User: A mostly helical protein surface mixes greasy methionine and leucine side chains with charged and polar ones. A binder has to cover the first kind without leaving the second short of water or partners. How does a nanobody manage that on a DUF2623 family protein from Enterobacterales?

The target sequence is: MNNHFGRGLMAGLAAQNAGPASELSRFCCDYKRGFVLGYAHHLAESLGDENQAAFEAGLLCRAYSLNGEVMSEFFSGGANRLAEKFFCAGYNREQ

The starting nanobody is: DVQLVESGGGLVQPGGSLRLSCAASGFTISTYVMGWFRQAPGKEREFIGTILRRDGKAWYAVSEKGRFTISRDNSKNTLYLQMNSLRPEDTAVYYCARPQRLGGPSGELYWGQGTLVTVSS

Co-folded model of the target and the binder:
Amino acid sequence: MNNHFGRGLMAGLAAQNAGPASELSRFCCDYKRGFVLGYAHHLAESLGDENQAAFEAGLLCRAYSLNGEVMSEFFSGGANRLAEKFFCAGYNREQ
Amino acid sequence: DVQLVESGGGLVQPGGSLRLSCAASGFTISTYVMGWFRQAPGKEREFIGTILRRDGKAWYAVSEKGRFTISRDNSKNTLYLQMNSLRPEDTAVYYCARPQRLGGPSGELYWGQGTLVTVSS
Repeated sequence: MNNHFGRGLMAGLAAQNAGPASELSRFCCDYKRGFVLGYAHHLAESLGDENQAAFEAGLLCRAYSLNGEVMSEFFSGGANRLAEKFFCAGYNREQ
Repeated sequence: DVQLVESGGGLVQPGGSLRLSCAASGFTISTYVMGWFRQAPGKEREFIGTILRRDGKAWYAVSEKGRFTISRDNSKNTLYLQMNSLRPEDTAVYYCARPQRLGGPSGELYWGQGTLVTVSS
């Protein structure tokens, strides 16, 4: 993980709210990826619901114009077999 | 005043071990996400890993491959980086860091002054 991903991850872990895409427009994609992952972890702890946190991460990745296939891999292969499906549901949310 | 002071750097032979300390003041270390970074001469600063607030778990950059361990001692308000199997490529200034604020997407960090680690035979 590079410097920008790490800075984003630390910011996301510490965040109480996600910002709109306009607030993150100054940051590169690696920062935004780290931020979403850190924020998803924060949400999972605060909500007590890993699936809802993964869904919100999907919404954020779409809002931030991040590649959903790249990001979905962070939610696969863990003990929670549903997390990736909830991520993809958020990313592909119908309007 | 938020202050981060790294120490424990020095000259070490390849294959050796070293433990770095980051003494924090002006805040309680367990209330913030904390991390370690390093910067080798002429290179961009590199992320090593971070420690979570609540359970003290650490997330590491994949390139470290289990050689480095991040921990903290809340009673001493100090963050640690244990480095094993050191290589010449680990020669760098090592920094600890903390987010400047909670909440929001700001990427600003407080940094320590750094501590130099030189790995050379």

Model: In the starting model, the binder's V33, P99, F37 and F47 lie against a stretch of the target that includes L9, M10 and L13. The binder's CDR2 loop sits near target H41 and E45, while CDR3 reaches target L24, Y31 and F35. Numbering runs sequentially along each chain, with no antibody scheme. However plausible they look, all structures and binding effects here are computed, not measured.

User: Is A to F at binder position 97 a gain, a loss or neutral for binding?

Model: A predicted loss. The binder's A97, at the base of CDR3, only grazes target M10, and with phenylalanine the model cannot place the nanobody reliably. There is probably too little room for an aromatic ring. The starting sequence remains the best design so far.

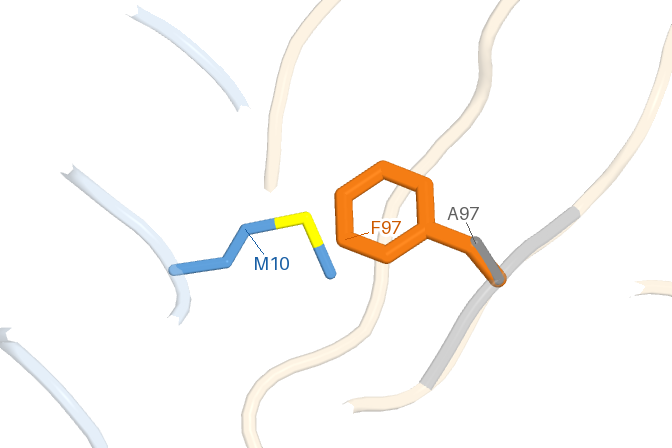
A to F at position 97 is laid onto the earlier pose near target M10, with the old side chain gray, the new one orange and the target blue. Each close-up shows one of several predicted models, with close polar atoms joined by dashes; the description keeps to bonds found in a majority of the models.

User: Will the target be bound less tightly after V to L at position 33?

Model: Yes, less tightly, by prediction. The binder's V33, in CDR1, rests against target M10 and L13, and the leucine design has no dependable binding arrangement. Both residues are hydrophobic, so leucine's extra reach or different branching is the likely problem. Valine stays.

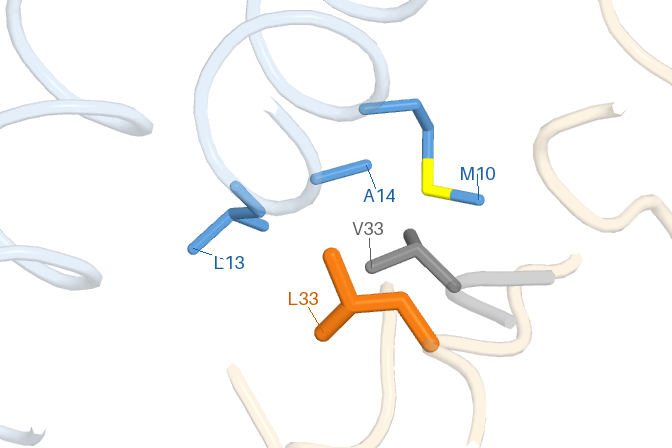
V to L at position 33 is shown with target M10, L13 and A14.

User: Is S to D at position 106 predicted to improve on the best design so far?

Model: No, the two are roughly equal. The binder's S106, in CDR3, hydrogen bonds through its backbone to target Y31, whereas aspartate only brushes target A11 and Y31. Elsewhere, binder F37 gains contact with target G6, and binder R45 meets target N3 through packing and a backbone hydrogen bond. These shifts may cancel out, and serine is kept.

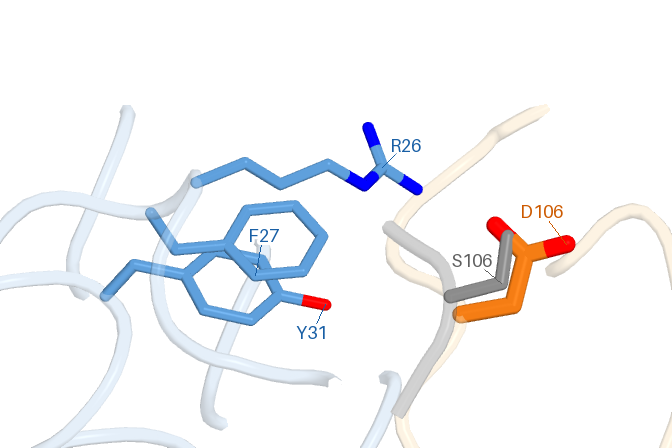
S to D at position 106 is shown with target R26, F27 and Y31.

User: What happens to binding with P to W at position 99?

Model: It is predicted to deteriorate. The binder's P99, in CDR3, lies against target M10 and A14, and no trustworthy complex emerges with tryptophan. Proline is compact and restricts the backbone, so replacing it could spoil either the fit or the loop's shape. The change is dropped.

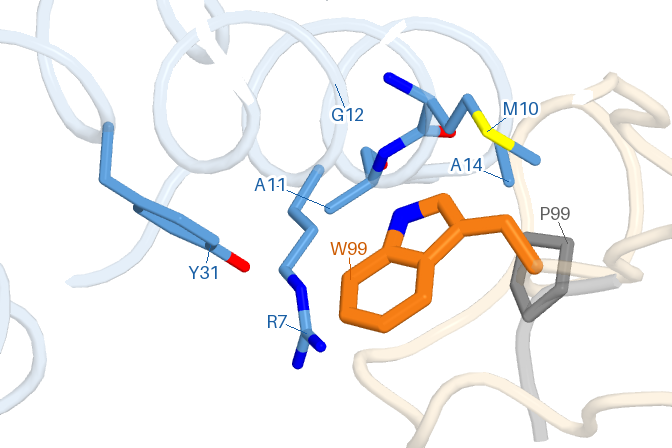
P to W at position 99 is laid onto the earlier pose with target R7, M10, A11, G12, A14 and Y31.

User: Label G to K at position 35 as a gain, a loss or neutral.

Model: A large predicted loss. The binder's G35, in CDR1, makes only glancing contact with target M10, and the lysine design cannot be positioned with confidence. Glycine may leave space for the methionine, which a long, charged side chain would invade. Glycine stays.

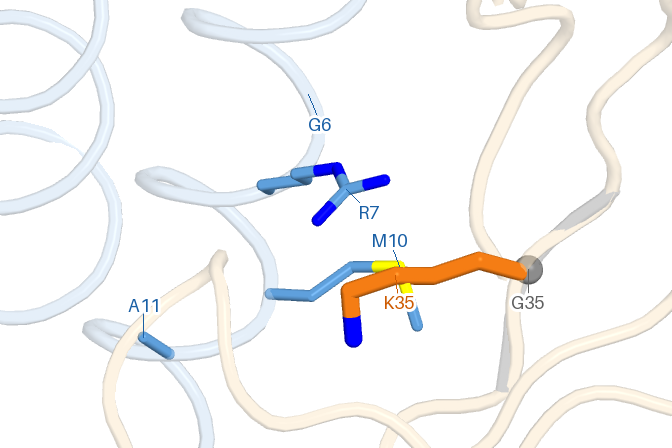
G to K at position 35 is laid onto the earlier pose with target G6, R7, M10 and A11.

User: Is the target held less tightly after G to Q at position 35?

Model: Yes, modelled binding is weaker. Where glycine sits lightly beside target M10, glutamine leaves the placement of the binder uncertain. Since glutamine is neutral, charge alone cannot account for both results, and crowding is a plausible shared cause. The change is set aside.

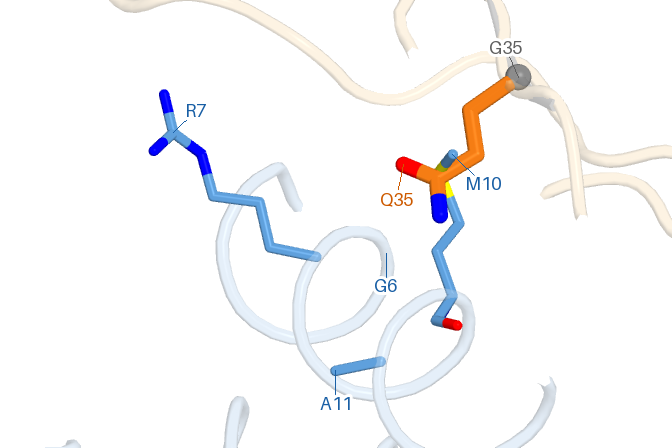
G to Q at position 35 is laid onto the earlier pose with target G6, R7, M10 and A11.

User: Does S to I at position 106 improve on the best design so far?

Model: No, it is a predicted step backward. Serine's backbone bonds to target Y31, but the isoleucine design gives no reliable structure to compare. As aspartate is tolerated, this bend of CDR3 may prefer a small polar residue to a branched, greasy one. Serine remains.

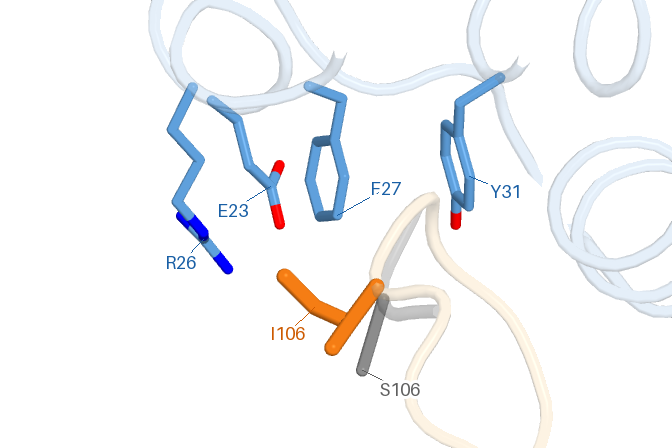
S to I at position 106 is shown with target E23, R26, F27 and Y31.

User: How does binding respond to L to R at position 52?

Model: It is expected to improve. The binder's L52, in CDR2, leans on target L13 and H41. Arginine keeps the L13 contact, hydrogen bonds to the H41 backbone and forms a salt bridge with target E45. Its hydrocarbon stem and charged tip seem suited to this boundary between greasy and polar surface.

Binder T50 also gains contact with target L9, and binder P105 with target F27, while backbone hydrogen bonds from binder G103 to target A14 and from P105 to target Y31 disappear. This becomes the best design so far.

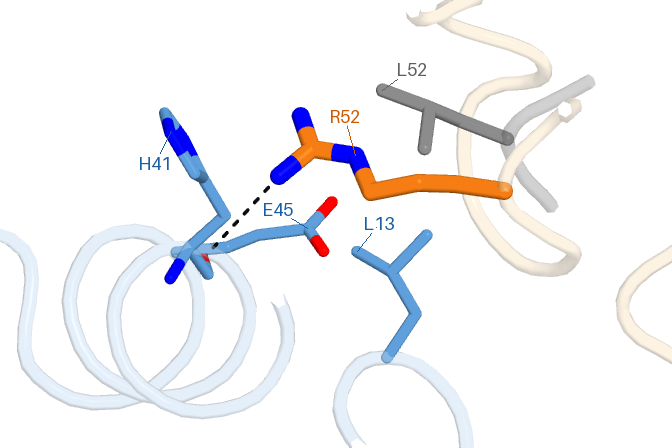
L to R at position 52 is shown with target L13, H41 and E45.

User: With R52 in place, is D to S at position 55 a gain, a loss or neutral?

Model: A predicted gain. The binder's D55, in CDR2, holds a negative charge close to the negative E45 of the target. Serine hydrogen bonds to that glutamate instead, plausibly turning repulsion into attraction. Binder R52 also gains packing and a hydrogen bond with target H41. The best design so far now carries R52 and S55.

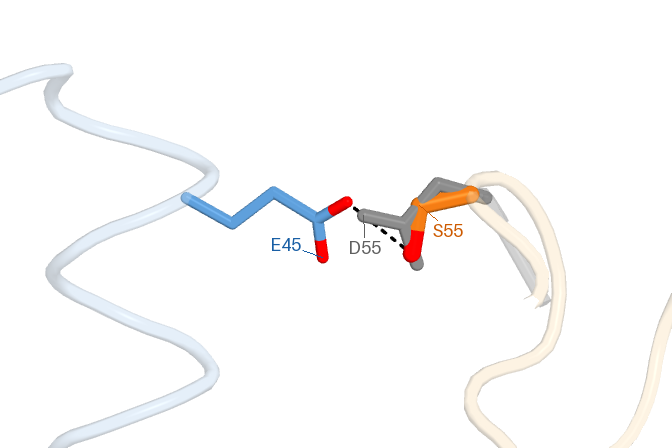
D to S at position 55 is shown with target E45.

User: Will binding be looser after G to T at position 35?

Model: Yes, far looser in the prediction. Glycine just reaches target M10, and with threonine no convincing complex forms in the model. Threonine is much shorter than lysine or glutamine, which suggests that even a modest branched side chain is too much here. Glycine is retained.

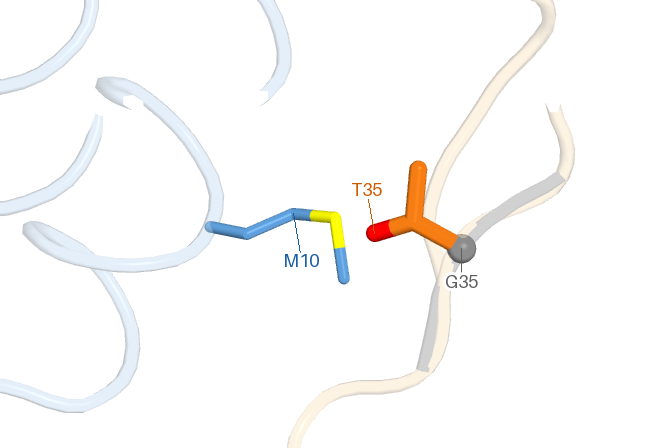
G to T at position 35 is laid onto the earlier pose with target M10.

User: Is L to I at position 109 predicted to be an improvement?

Model: No, a step backward. The binder's L109, in CDR3, sits against target R7, and isoleucine does too, so the contacts do not explain the difference. Branching nearer the backbone might suit the loop less well. Leucine stays.

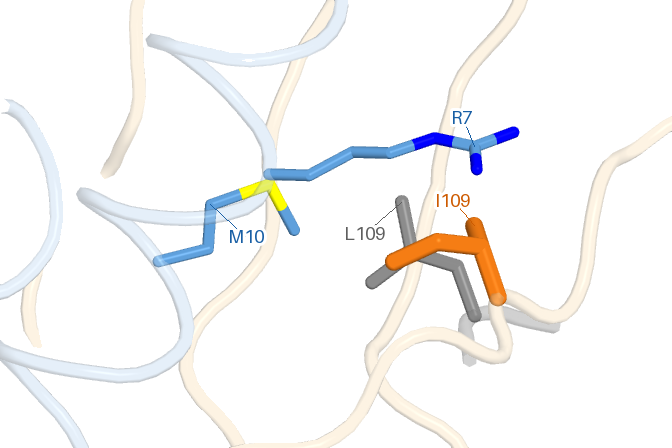
L to I at position 109 is shown with target R7 and M10.

User: What happens when the binder carries W to I at position 59?

Model: Computed binding stays about level. In the best design so far, W59 of CDR2 spreads over target M1, F5, L9 and L37. Isoleucine touches target L13 and H41 instead, so one set of packing contacts may substitute for another. With no clear advantage to the change, tryptophan is kept.

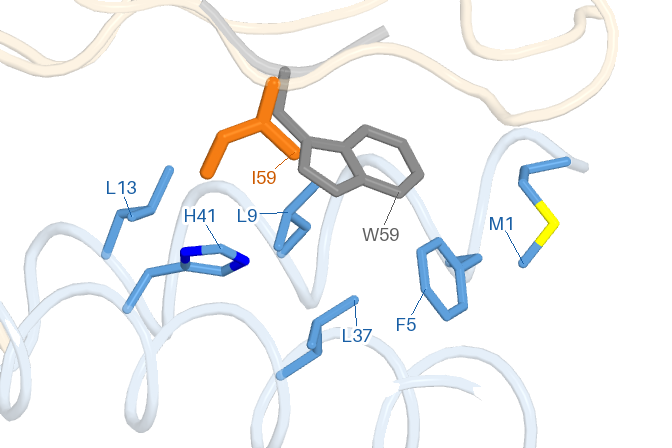
W to I at position 59 is shown with target M1, F5, L9, L13, L37 and H41.

User: Does L to W at position 109 count as a gain, a loss or neutral?

Model: A predicted loss. Tryptophan keeps leucine's contact with target R7 and adds target M10. Binder T50 also reaches M10, binder W59 hydrogen bonds to target H41, and binder P105 meets target Y31. However, binder V33 loses target L13 and A14, and binder P99 loses M10. The large ring may disturb central packing that is worth more than the additions. Leucine remains.

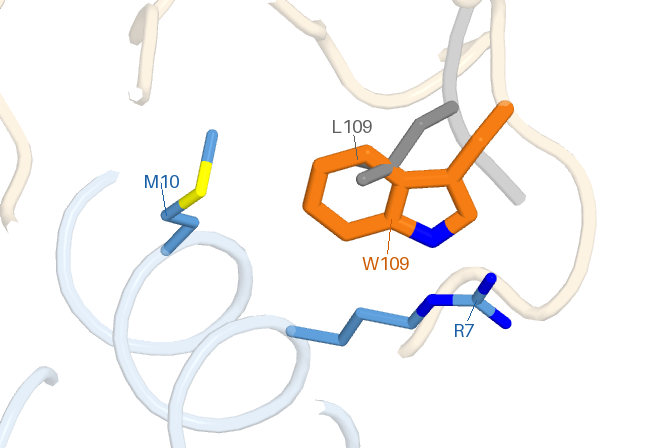
L to W at position 109 is shown with target R7 and M10.

User: Will the target be bound less tightly after P to L at position 99?

Model: Yes, much less tightly, according to the model. Proline nestles against target M10, while the leucine design has no well-defined placement. With both leucine and tryptophan disfavored, proline's shape or stiffness seems to matter more than greasiness. Proline stays.

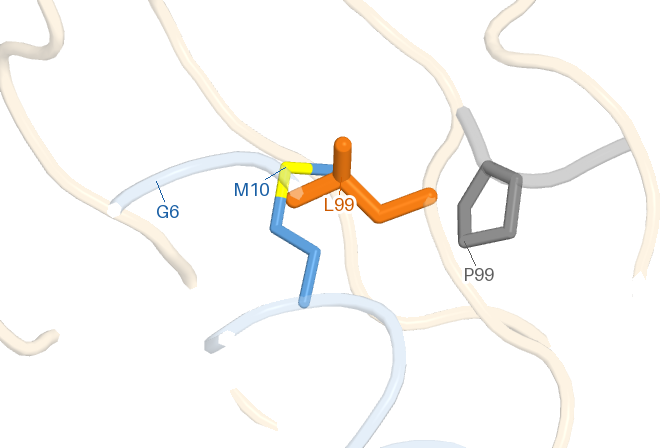
P to L at position 99 is laid onto the earlier pose with target G6 and M10.

User: Does G to R at position 35 improve on the best design so far?

Model: No, it is a large predicted step backward. Glycine's light touch on target M10 gives way to a complex too uncertain to interpret. Arginine suits binder position 52, but here it probably runs into the same lack of space as lysine, glutamine and threonine. The change is dropped.

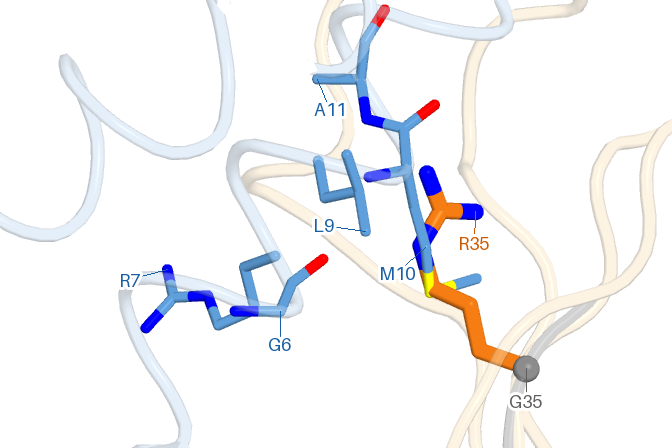
G to R at position 35 is laid onto the earlier pose with target G6, R7, L9, M10 and A11.

User: What does R to N at position 52 do to binding?

Model: It is expected to weaken it. In the best design so far, arginine lies along target L13 and H41 and hydrogen bonds to H41. Asparagine trades these for a hydrogen bond to target E45, while binder W59 gains a bond to H41 and loses target M1. Asparagine is probably too short and polar to combine packing with bonding as arginine does. R52 is kept.

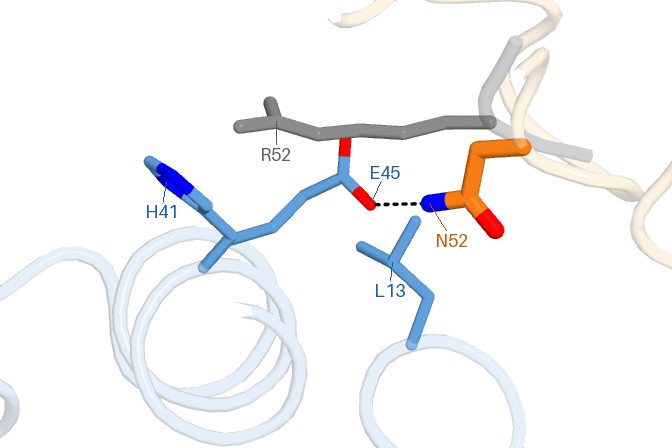
R to N at position 52 is shown with target L13, H41 and E45.

User: Label L to D at position 102 as a gain, a loss or neutral.

Model: A predicted gain. The binder's L102, in CDR3, only skims target A14, and aspartate makes no consistent contact with the target, so the contacts leave this unexplained. A charged residue may simply suit a loop position that faces water. D102 joins R52 and S55 in the best design so far.

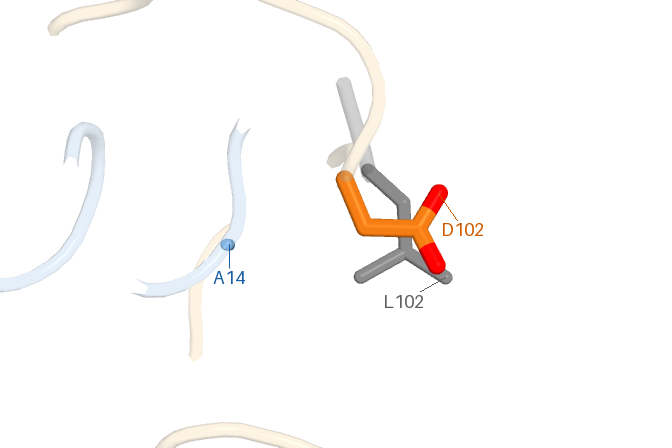
L to D at position 102 is shown with target A14.

User: Is the target held less tightly after G to D at position 107?

Model: No, about equally tightly, by prediction. The binder's G107, in CDR3, hydrogen bonds through its backbone to target R7. Aspartate preserves that bond and adds a salt bridge with target R26 and contact with target F27. The cost of shedding water or losing glycine's flexibility may offset them. Glycine stays.

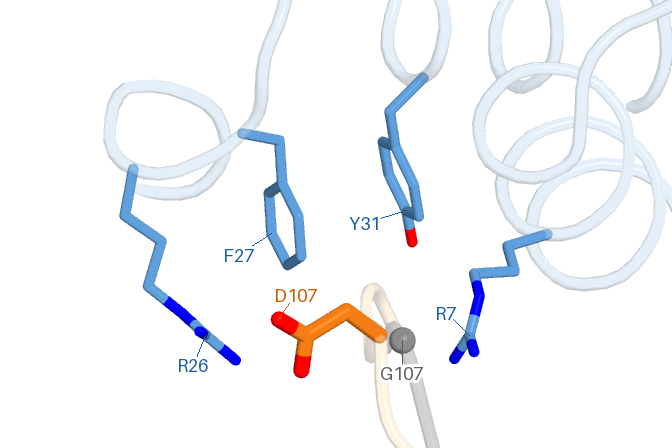
G to D at position 107 is shown with target R7, R26, F27 and Y31.

User: Which design is best overall?

Model: The one combining L to R at position 52, D to S at position 55 and L to D at position 102. It is predicted to be far better than the start, with moderate confidence in the modelled interface.

Its sequence is: DVQLVESGGGLVQPGGSLRLSCAASGFTISTYVMGWFRQAPGKEREFIGTIRRRSGKAWYAVSEKGRFTISRDNSKNTLYLQMNSLRPEDTAVYYCARPQRDGGPSGELYWGQGTLVTVSS

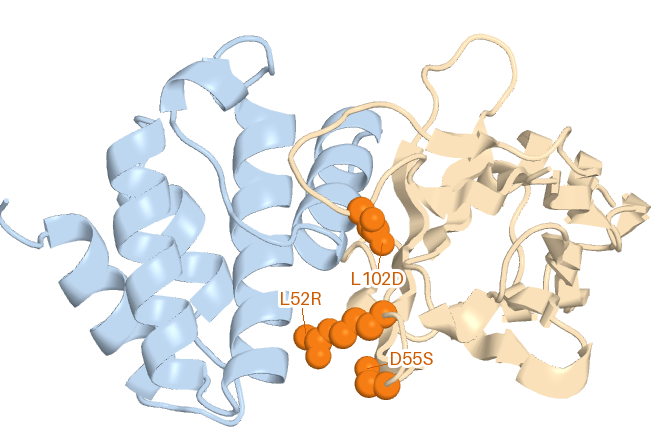
The whole final complex shows the target in pale blue and the binder in pale orange, with the side chains that differ from the start as orange spheres.

User: What does this target want from a binder?

Model: The predictions favor a close, uncrowded fit around target M10, with valine at binder position 33, glycine at 35, alanine at 97, proline at 99 and leucine at 109. Binder F37, F47 and P105 supply further packing in the model, though no change tests them. Position 59 accepts either tryptophan or isoleucine.

Near target H41 and E45, they favor a long side chain with a polar tip at binder position 52, as arginine provides, and a small neutral hydrogen bond donor such as serine at 55. In CDR3, aspartate is preferred to leucine at 102 and merely tolerated at 106 and 107.

They argue against extra bulk beside target M10, especially at binder position 35, and against replacing binder P99, placing isoleucine at 106 or 109, or facing target E45 with a negative charge. Added contacts alone do not ensure better predicted binding, particularly when the central packing is lost in exchange.